# Recognizing a loop-rich surface on an IclR regulator

A surface built largely from loops poses a mixed chemical problem. Aromatic rings lie beside charged side chains and exposed backbone, and a partner must cover the nonpolar parts without depriving the polar groups of hydrogen bonds. The target here, an IclR-family transcriptional regulator from Persephonella, presents such a surface to a helical minibinder of 68 residues. All structures and all effects of sequence changes described here are computed, not measured.

Target sequence: MLFVFKKLRLKLNILTGRNMANQALEDALNIIEILGKEYSMGVSELSKILKLNKNKVFRIIATLELKGLVELDQETGKYKLGTNFIKLEYAYIKSLPFIEIAKPVLRALRQELDETVYLSIPHKKDVIYIYEEQTRKPVIIKSRLAKRFKASKTAAGKVLKRAKKEVGFIYEYEIHPEEEISEIATIVRDEFYHPLAAVSIIAPMYRTPPEKMEGEIKDKIISAAEEITELLAPTFSI

Starting binder: GKMTKEQKYQVMHAAYQAFEEYDITDPDIKRELFSIIEERVEKKFDNGEINIEEALEMVRQIVKDYAQ

Predicted starting complex, target first:
Amino acid sequence: MLFVFKKLRLKLNILTGRNMANQALEDALNIIEILGKEYSMGVSELSKILKLNKNKVFRIIATLELKGLVELDQETGKYKLGTNFIKLEYAYIKSLPFIEIAKPVLRALRQELDETVYLSIPHKKDVIYIYEEQTRKPVIIKSRLAKRFKASKTAAGKVLKRAKKEVGFIYEYEIHPEEEISEIATIVRDEFYHPLAAVSIIAPMYRTPPEKMEGEIKDKIISAAEEITELLAPTFSI
Amino acid sequence: GKMTKEQKYQVMHAAYQAFEEYDITDPDIKRELFSIIEERVEKKFDNGEINIEEALEMVRQIVKDYAQ
């Protein structure tokens, strides 16, 4: 009975193109996700959270450790993410060459305004924040770096959607009173004028009144986005 | 007179929308179409031979003709 259900479920996943399940791979990926959220964990803790026997967890950890994706913290005897994730992140960022072009412009923008600057890209119904220039002020917002947000709930996602139909370097400005933050976003376009990414300022409300956000900050964020776009498409320079 | 910055954005946006409409994805083809647009549409506009609305329509037609 149970074997028949397992076989049928695998067949249905193949037919629908969904969840080409490899349970050992899924277990390893789940361990990685937990270690990404928690600084470190022991084998017993992982076994309990994932409802896997300790021997299976230990074997998966050993494999991940051989690949440099997990490391033992000698002081605690617990496992943490390994340094090969730095190599994977670097390789991924390097595959997006516009980020390297954007970095010095975004760093200059942060230096001029001293508020946190983000670069984000669209992915399905979400935006992913792929680069952060953090403010040097002591009061900061919770970092969005490497996190995914629903596009419909962000200035970045809204402006990227509008840019498909609206000409130029438009912007979205939003206040989120419950989170006590303000955000403003504009867009970067590629050499074919496609909306490529969003440039955002996200800051505490108390120091970013609307007239500052929709005045000086807006003007400077749009200028930065135009500069990045012109560097990506020099043949249509203004 | 020469296209303004805003008019160049309008031309580029029209090309972008036409690429999406006709499912043109190859970057080399897009670069060639932009070269044609610059040579034919922008020059005619700068020479006073067409207005901005005529320029946008020419851009759409250039992309459409390639796609068919």
């Amino acid at each position: 009975m149970l074997f028949v259900f397992k076989k049928l479920r695998l067949k249905l996943n193949i037919l629908t193109g969904r969840n080409m399940a490899n349970q050992a791979l899924e277990d390893a990926l789940n361990i990685i996700e937990i270690l990404g959220k928690e600084y470190s964990m022991g084998v017993s803790e992982l076994s309990k959270i994932l409802k896997l026997n300790k021997n299976k967890v230990f074997r998966i950890i050993a494999t991940l450790e051989l690949k440099g994706l997990v490391e033992l913290d000698q002081e605690t005897g617990k496992y943490k993410l390994g340094t090969n994730f730095i190599k994977l992140e670097y390789a991924y960022i390097k595959s997006l060459p516009f980020i390297e072009i954007a970095k010095p412009v975004l760093r200059a923008l942060r230096q001029e305004l001293d508020e946190t600057v983000y670069l984000s890209i669209p992915h399905k119904k979400d935006v992913i924040y792929i680069y952060e220039e953090q403010t040097r002020k002591p009061v900061i917002i919770k970092s969005r770096l490497a996190k995914r947000f629903k596009a419909s709930k962000t200035a970045a996602g809204k402006v990227l959607k509008r840019a498909k139909k609206e000409v130029g370097f438009i912007y979205e400005y939003e206040i989120h009173p419950e989170e006590e933050i303000s955000e403003i976003a504009t867009i970067v376009r590629d050499e074919f004028y496609h909306p490529l990414a969003a440039v955002s300022i996200i800051a505490p409300m108390y120091r970013t009144p609307p007239e500052k956000m929709e005045g000086e900050i807006k003007d400077k964020i749009i200028s930065a986005a135009e500069e990045i776009t012109e560097l990506l498409a020099p043949t249509f320079s203004i | 007179g020469k296209m303004t910055k805003e008019q160049k954005y309008q031309v580029m946006h029209a090309a972008y929308q036409a690429f999406e409409e006709y499912d043109i994805t190859d970057p080399d083809i897009k670069r060639e179409l932009f070269s044609i647009i610059e040579e034919r549409v922008e020059k005619k506009f700068d020479n006073g031979e067409i207005n901005i609305e005529e320029a946008l329509e020419m851009v759409r037609q250039i992309v459409k003709d390639y796609a068919q």

Initially, helix 1 of the binder gathers Y9, M12, H13 and Y16 around target Y193, while helix 2 sets P27, K30, R31 and F34 against target F192. Every target residue mentioned has a three-digit number. Each trial makes several substitutions in the incumbent, the best design so far.

## Around the target's F192 and Y193

The Y16N/P27I/F34W variant of trial 1 is predicted to bind far more weakly than the starting design. Binder Y16 originally lies against target K164, Y193, H194 and P195, while P27 and F34 meet F192. The variant cannot be placed reliably, so its contacts are unknown. Asparagine may be too small to replace the tyrosine ring, but either change beside F192 could also be responsible.

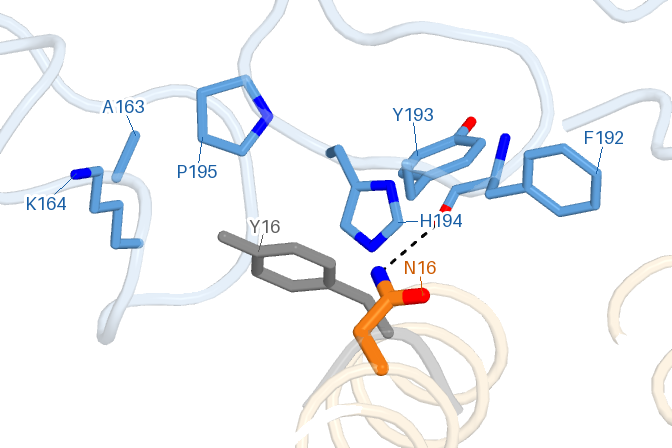
Binder Y16N, with the old side chain in gray, the new one in orange, and target residues including K164, Y193 and H194 in blue. These views use one predicted model apiece and draw its polar contacts as dashes; the text counts only contacts that most of the models share.

In trial 2, according to the prediction, Y9K/M12A/F34L makes the binder much worse at holding the target. Binder Y9 normally touches target F169, Y193 and I238 and hydrogen-bonds to E226, while M12 spans Y193 and F236. No dependable arrangement emerges for the variant. Removing two rings and shortening the methionine plausibly takes away too much nonpolar surface.

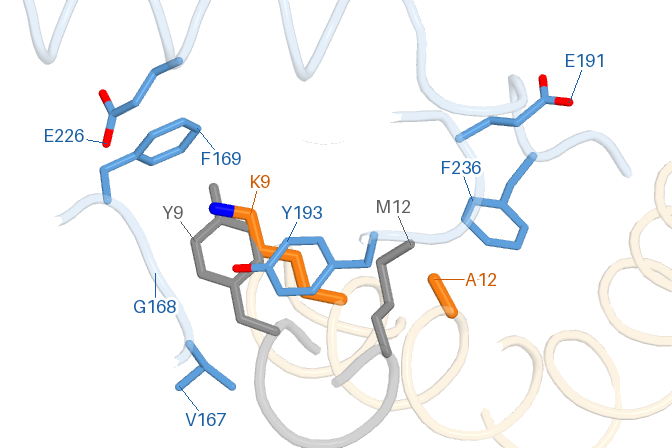
Binder Y9K and M12A with target F169, Y193, E226 and F236.

Taken together, the substitutions of trial 3, K8M/Y16I/F34R, appear to disfavor predicted binding. Binder M8 keeps target F236 but loses I238, and I16 meets F192, Y193 and H194 without reaching K164 or P195. R34 leaves F192 for A233 and hydrogen bonds to the backbone of E191 and P234. These new bonds apparently do not repay the lost packing.

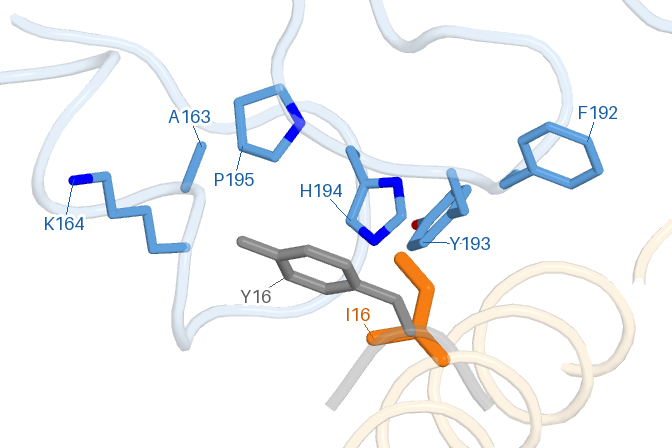
Binder Y16I with target K164, F192, Y193, H194 and P195.

The Y16M/R31Y/E42A variant of trial 4 is expected to bind far more weakly than the incumbent, still the starting design. It removes the Y16 ring, the salt bridge from binder R31 to target E191, and a glancing contact between E42 and target F236. Its placement is too uncertain to interpret. Every replacement of Y16 has accompanied a loss, suggesting that the ring matters, although none isolates it.

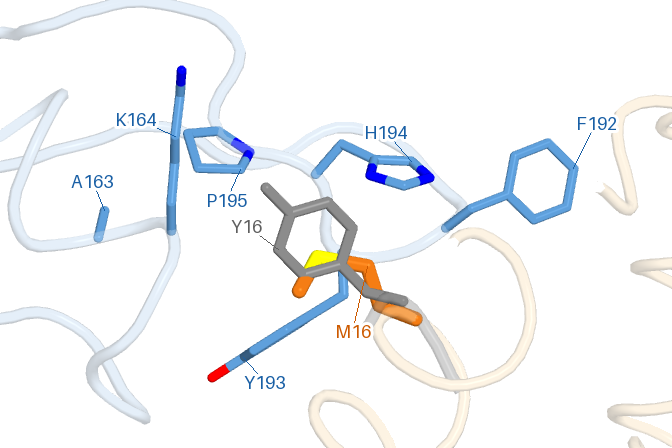
Binder Y16M beside target K164, Y193, H194 and P195.

## The target's K164–V167 segment and C-terminal tail

In trial 5, H13F/F34Q/E42I is predicted to make the binder much better at holding the target, and the variant becomes the incumbent. Binder F13 keeps the histidine's contacts with target K165, E166, V167 and Y193 and adds K164. Q34 stays against F192, reaches F236 and hydrogen-bonds to the E191 backbone. I42 rests on F236, which glutamate only grazed.

Each change is chemically reasonable: a phenyl ring suits valine and the hydrocarbon stems of lysines, an amide can satisfy exposed backbone, and isoleucine offers an aromatic ring a nonpolar neighbor. Their separate contributions remain unresolved.

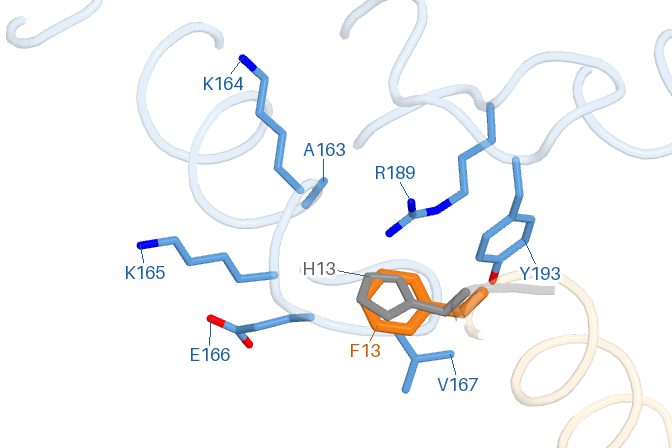
Binder H13F with target K164, K165, E166, V167 and Y193.

As a set, K8L/M12A/I36A in trial 6 appears binding-neutral in the prediction and is not carried forward. Binder L8 settles on target I238, where lysine only brushed the tail. A12 retains Y193 and F236 and adds T235, while position 36 has no lasting contact either way. Binder I37 also gains F236. The long methionine at position 12 thus seems dispensable here, unless opposing effects cancel.

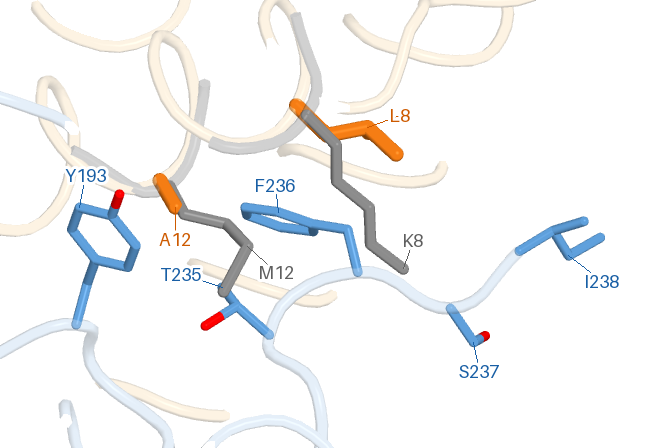
Binder M12A and K8L with target Y193, T235, F236 and I238.

The K5N/K8I/F13W variant of trial 7 is expected to show much weaker binding than the incumbent. The salt bridges from binder K5 to target E226 and E230 vanish, and position 8 remains marginal. W13 touches the same residues as F13, but binder Y16 loses target K164 and P195. Lost charge pairing may explain the decline, as may displacement of Y16 by the larger indole nearby.

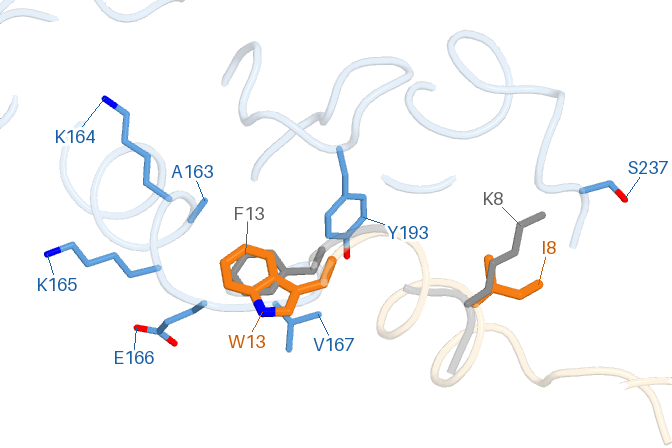
Binder F13W and K8I with target K164, V167, Y193 and S237.

According to the prediction, M12A/D46N/V59A in trial 8 makes the binder better at holding the target, and all three substitutions enter the incumbent. Binder A12 keeps target Y193 but gives up F236. N46 skims I238, where aspartate made no stable contact, and position 59 in helix 3 has no persistent target contact before or after.

Elsewhere, binder K8 gains a hydrogen bond to the target's I238 backbone, Y9 reaches T235, and I37 meets F236. A smaller residue at position 12 may let the tail settle differently. However, M12A also appears in trials 2 and 6 without a gain, so it cannot take the credit alone.

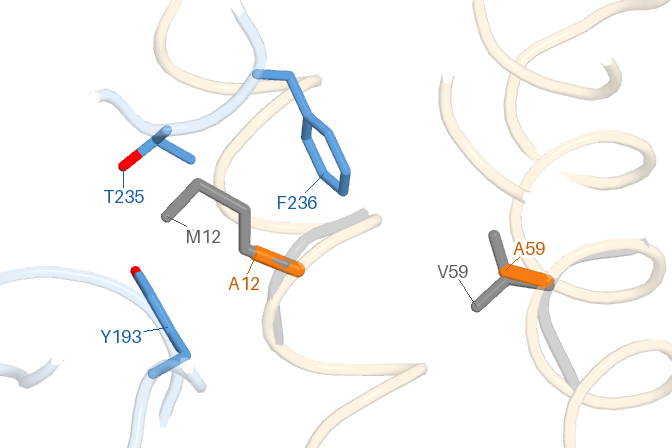
Binder M12A and V59A with target Y193, T235 and F236.

In combination, K5R/F13L/E20A in trial 9 appears to disfavor modelled binding strongly. In the incumbent, K5 pairs with target E226, F13 covers the K164–V167 segment and Y193, and E20 grazes H194. The variant yields no trustworthy complex. Since arginine preserves the positive charge and E20 is peripheral, losing the flat ring at position 13 is a reasonable, unproven explanation.

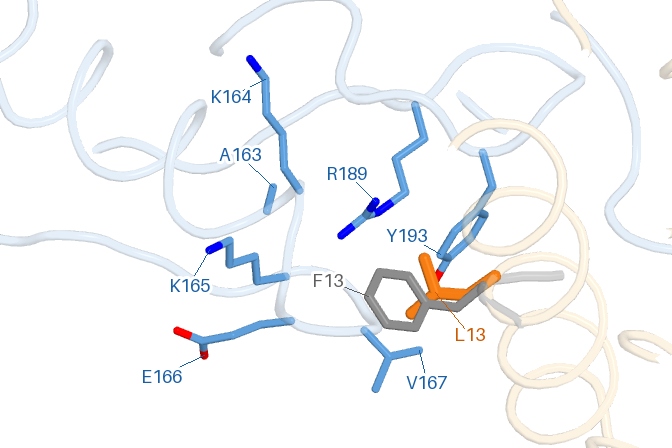
Binder F13L, laid onto the incumbent's pose, with target K164, K165, V167 and Y193.

## The tail backbone and the neighboring aromatic contacts

The R31T/I37V/E38P variant of trial 10 is expected to bind far more weakly than the incumbent. Binder T31 loses the salt bridge to target E191 and scarcely reaches F192, while V37 loses F236. E38 had lain along F236, S237 and I238, hydrogen-bonding to the backbone of the latter two; proline retains only the F236 contact. Lacking a backbone amide hydrogen, proline may also distort helix 2. New contacts from binder K5 and Y9 to target E230 evidently do not compensate.

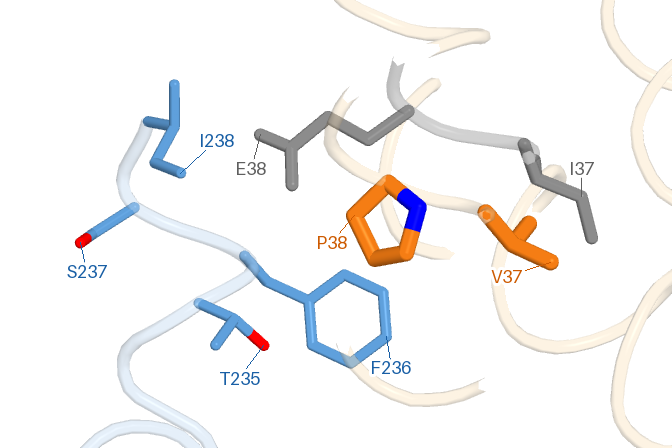
Binder E38P and I37V with target T235, F236, S237 and I238.

In trial 11, A12M/F13H/E38M leaves the binder much worse at holding the target, according to the prediction. Binder M12 regains target F236, but H13 loses K164 and E166, and M38 keeps none of the glutamate's hold on the tail. Binder K8 also loses a hydrogen bond to the F236 backbone. Methionine cannot reproduce a carboxylate's hydrogen bonding, which probably compounds the reduced coverage at position 13.

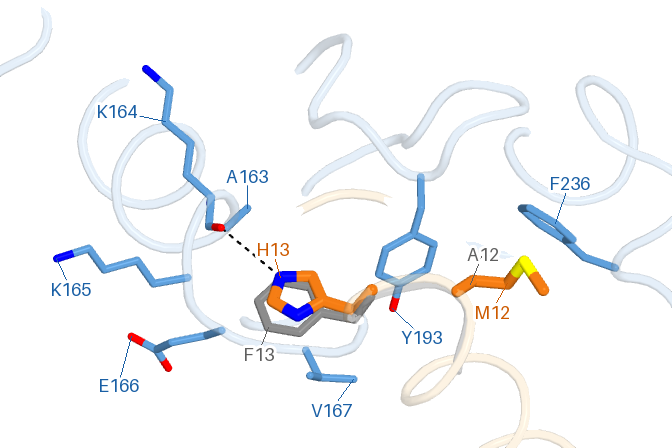
Binder F13H and A12M with target K164, E166, Y193 and F236.

Taken together, the substitutions K5G/K8E/F13R of trial 12 weigh heavily against predicted binding. They remove the salt bridge from binder K5 to target E226, the K8 amino group that bonds to the backbone of F236 and I238, and the F13 ring. No reliable binding geometry results. Arginine could be repelled by target K164 and K165, and glycine could loosen helix 1, but there are no contacts to confirm either idea.

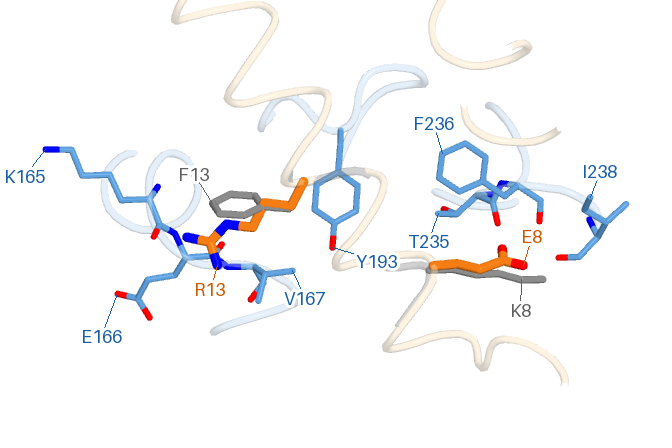
Binder F13R and K8E, laid onto the incumbent's pose, with target K165, Y193, F236 and I238.

The Q17K/Q34F/E38S variant of trial 13 is predicted to bind more weakly than the incumbent. Binder K17 turns a faint contact with target K164 into a backbone hydrogen bond. F34 touches E191, F192 and F236 but cannot make the glutamine's hydrogen bond, and S38 merely brushes T235. Binder K8 loses its bonds to the tail as well. Added aromatic surface seems a poor exchange for these polar attachments.

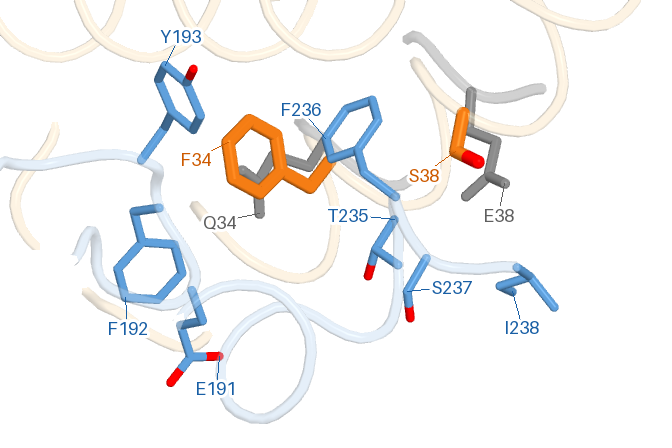
Binder Q34F and E38S with target E191, F192 and the T235–I238 tail.

In trial 14, A12M/F13H/Q34F is predicted to make the binder much worse at holding the target. With these starting residues restored, M12 and F34 both touch target F236, but H13 loses K164 and position 34 loses its bond to the E191 backbone. Binder V11 also loses F236, and K8 its bond to I238. I42, N46 and A59 are all still present, which implies that they cannot sustain the incumbent's advantage by themselves.

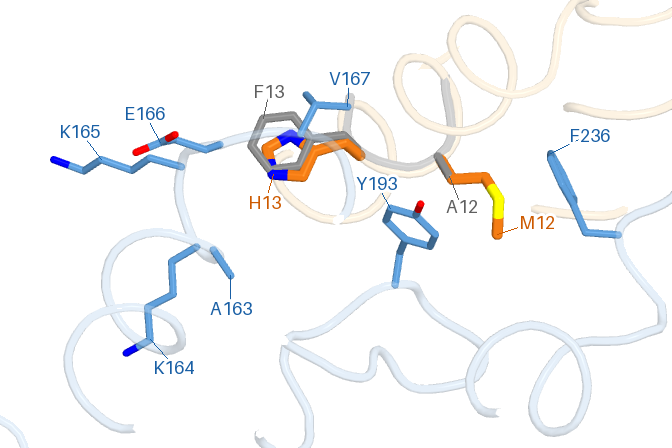
Binder F13H and A12M beside target K164, V167, Y193 and F236.

As a group, Y9K/F13I/I42T in trial 15 appears strongly unfavorable to computed binding. In the incumbent, Y9 touches target F169, Y193 and T235 and bonds to E226, F13 also meets Y193, and I42 covers F236 and I238. The variant has no well-defined placement. Removing two rings from around Y193 while making position 42 smaller and more polar plausibly weakens both regions of the modelled interface at once.

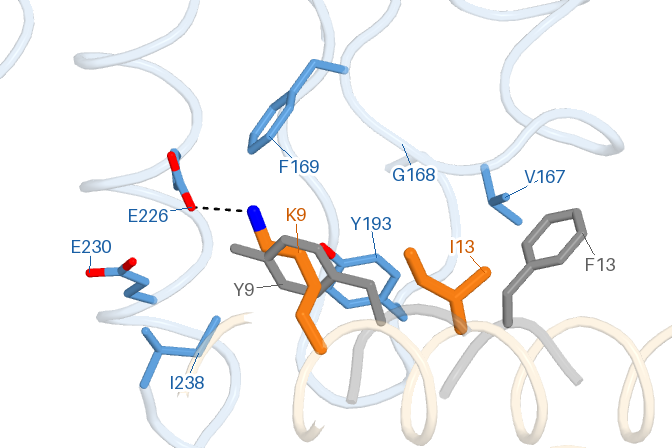
Binder F13I and Y9K with target V167, F169, Y193 and E226.

## The interface as a whole

The best design overall is that of trial 8, which carries M12A/H13F/F34Q/E42I/D46N/V59A relative to the start. Its interface is modelled with confidence, and its predicted binding is far better than that of the starting design.

Final binder: GKMTKEQKYQVAFAAYQAFEEYDITDPDIKRELQSIIEERVIKKFNNGEINIEEALEMARQIVKDYAQ

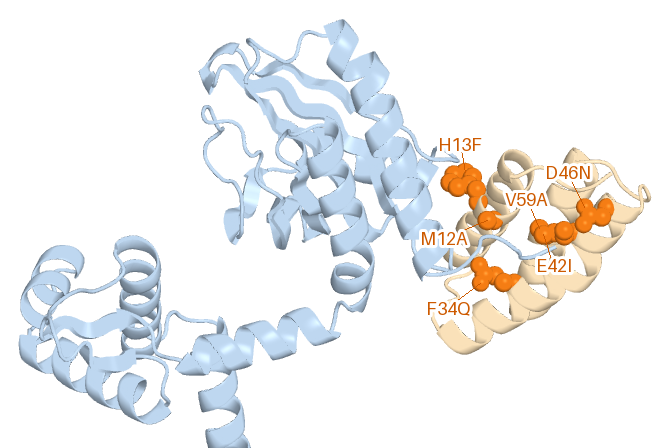
The final complex, with the target in pale blue, the binder in pale orange, and side chains that differ from the start as orange spheres.

Because the substitutions come in groups, preferences at single positions are inferences. On binder helix 1, the predictions favor aromatic rings around target Y193: tyrosine at positions 9 and 16 and phenylalanine at 13, with alanine sufficient at 12. They also favor lysine at 5 to pair with target E226. Lysine at 8 can bond to the tail backbone, although leucine is tolerated in one setting.

On helix 2, the favored pattern is arginine at 31 for the charge of target E191, glutamine at 34 for its backbone, glutamate at 38 for the tail backbone, and isoleucine at 37 and 42 against F236. The predictions disfavor combinations that replace the rings of helix 1, remove the salt bridges, put proline at 38, or trade backbone hydrogen bonds for nonpolar bulk.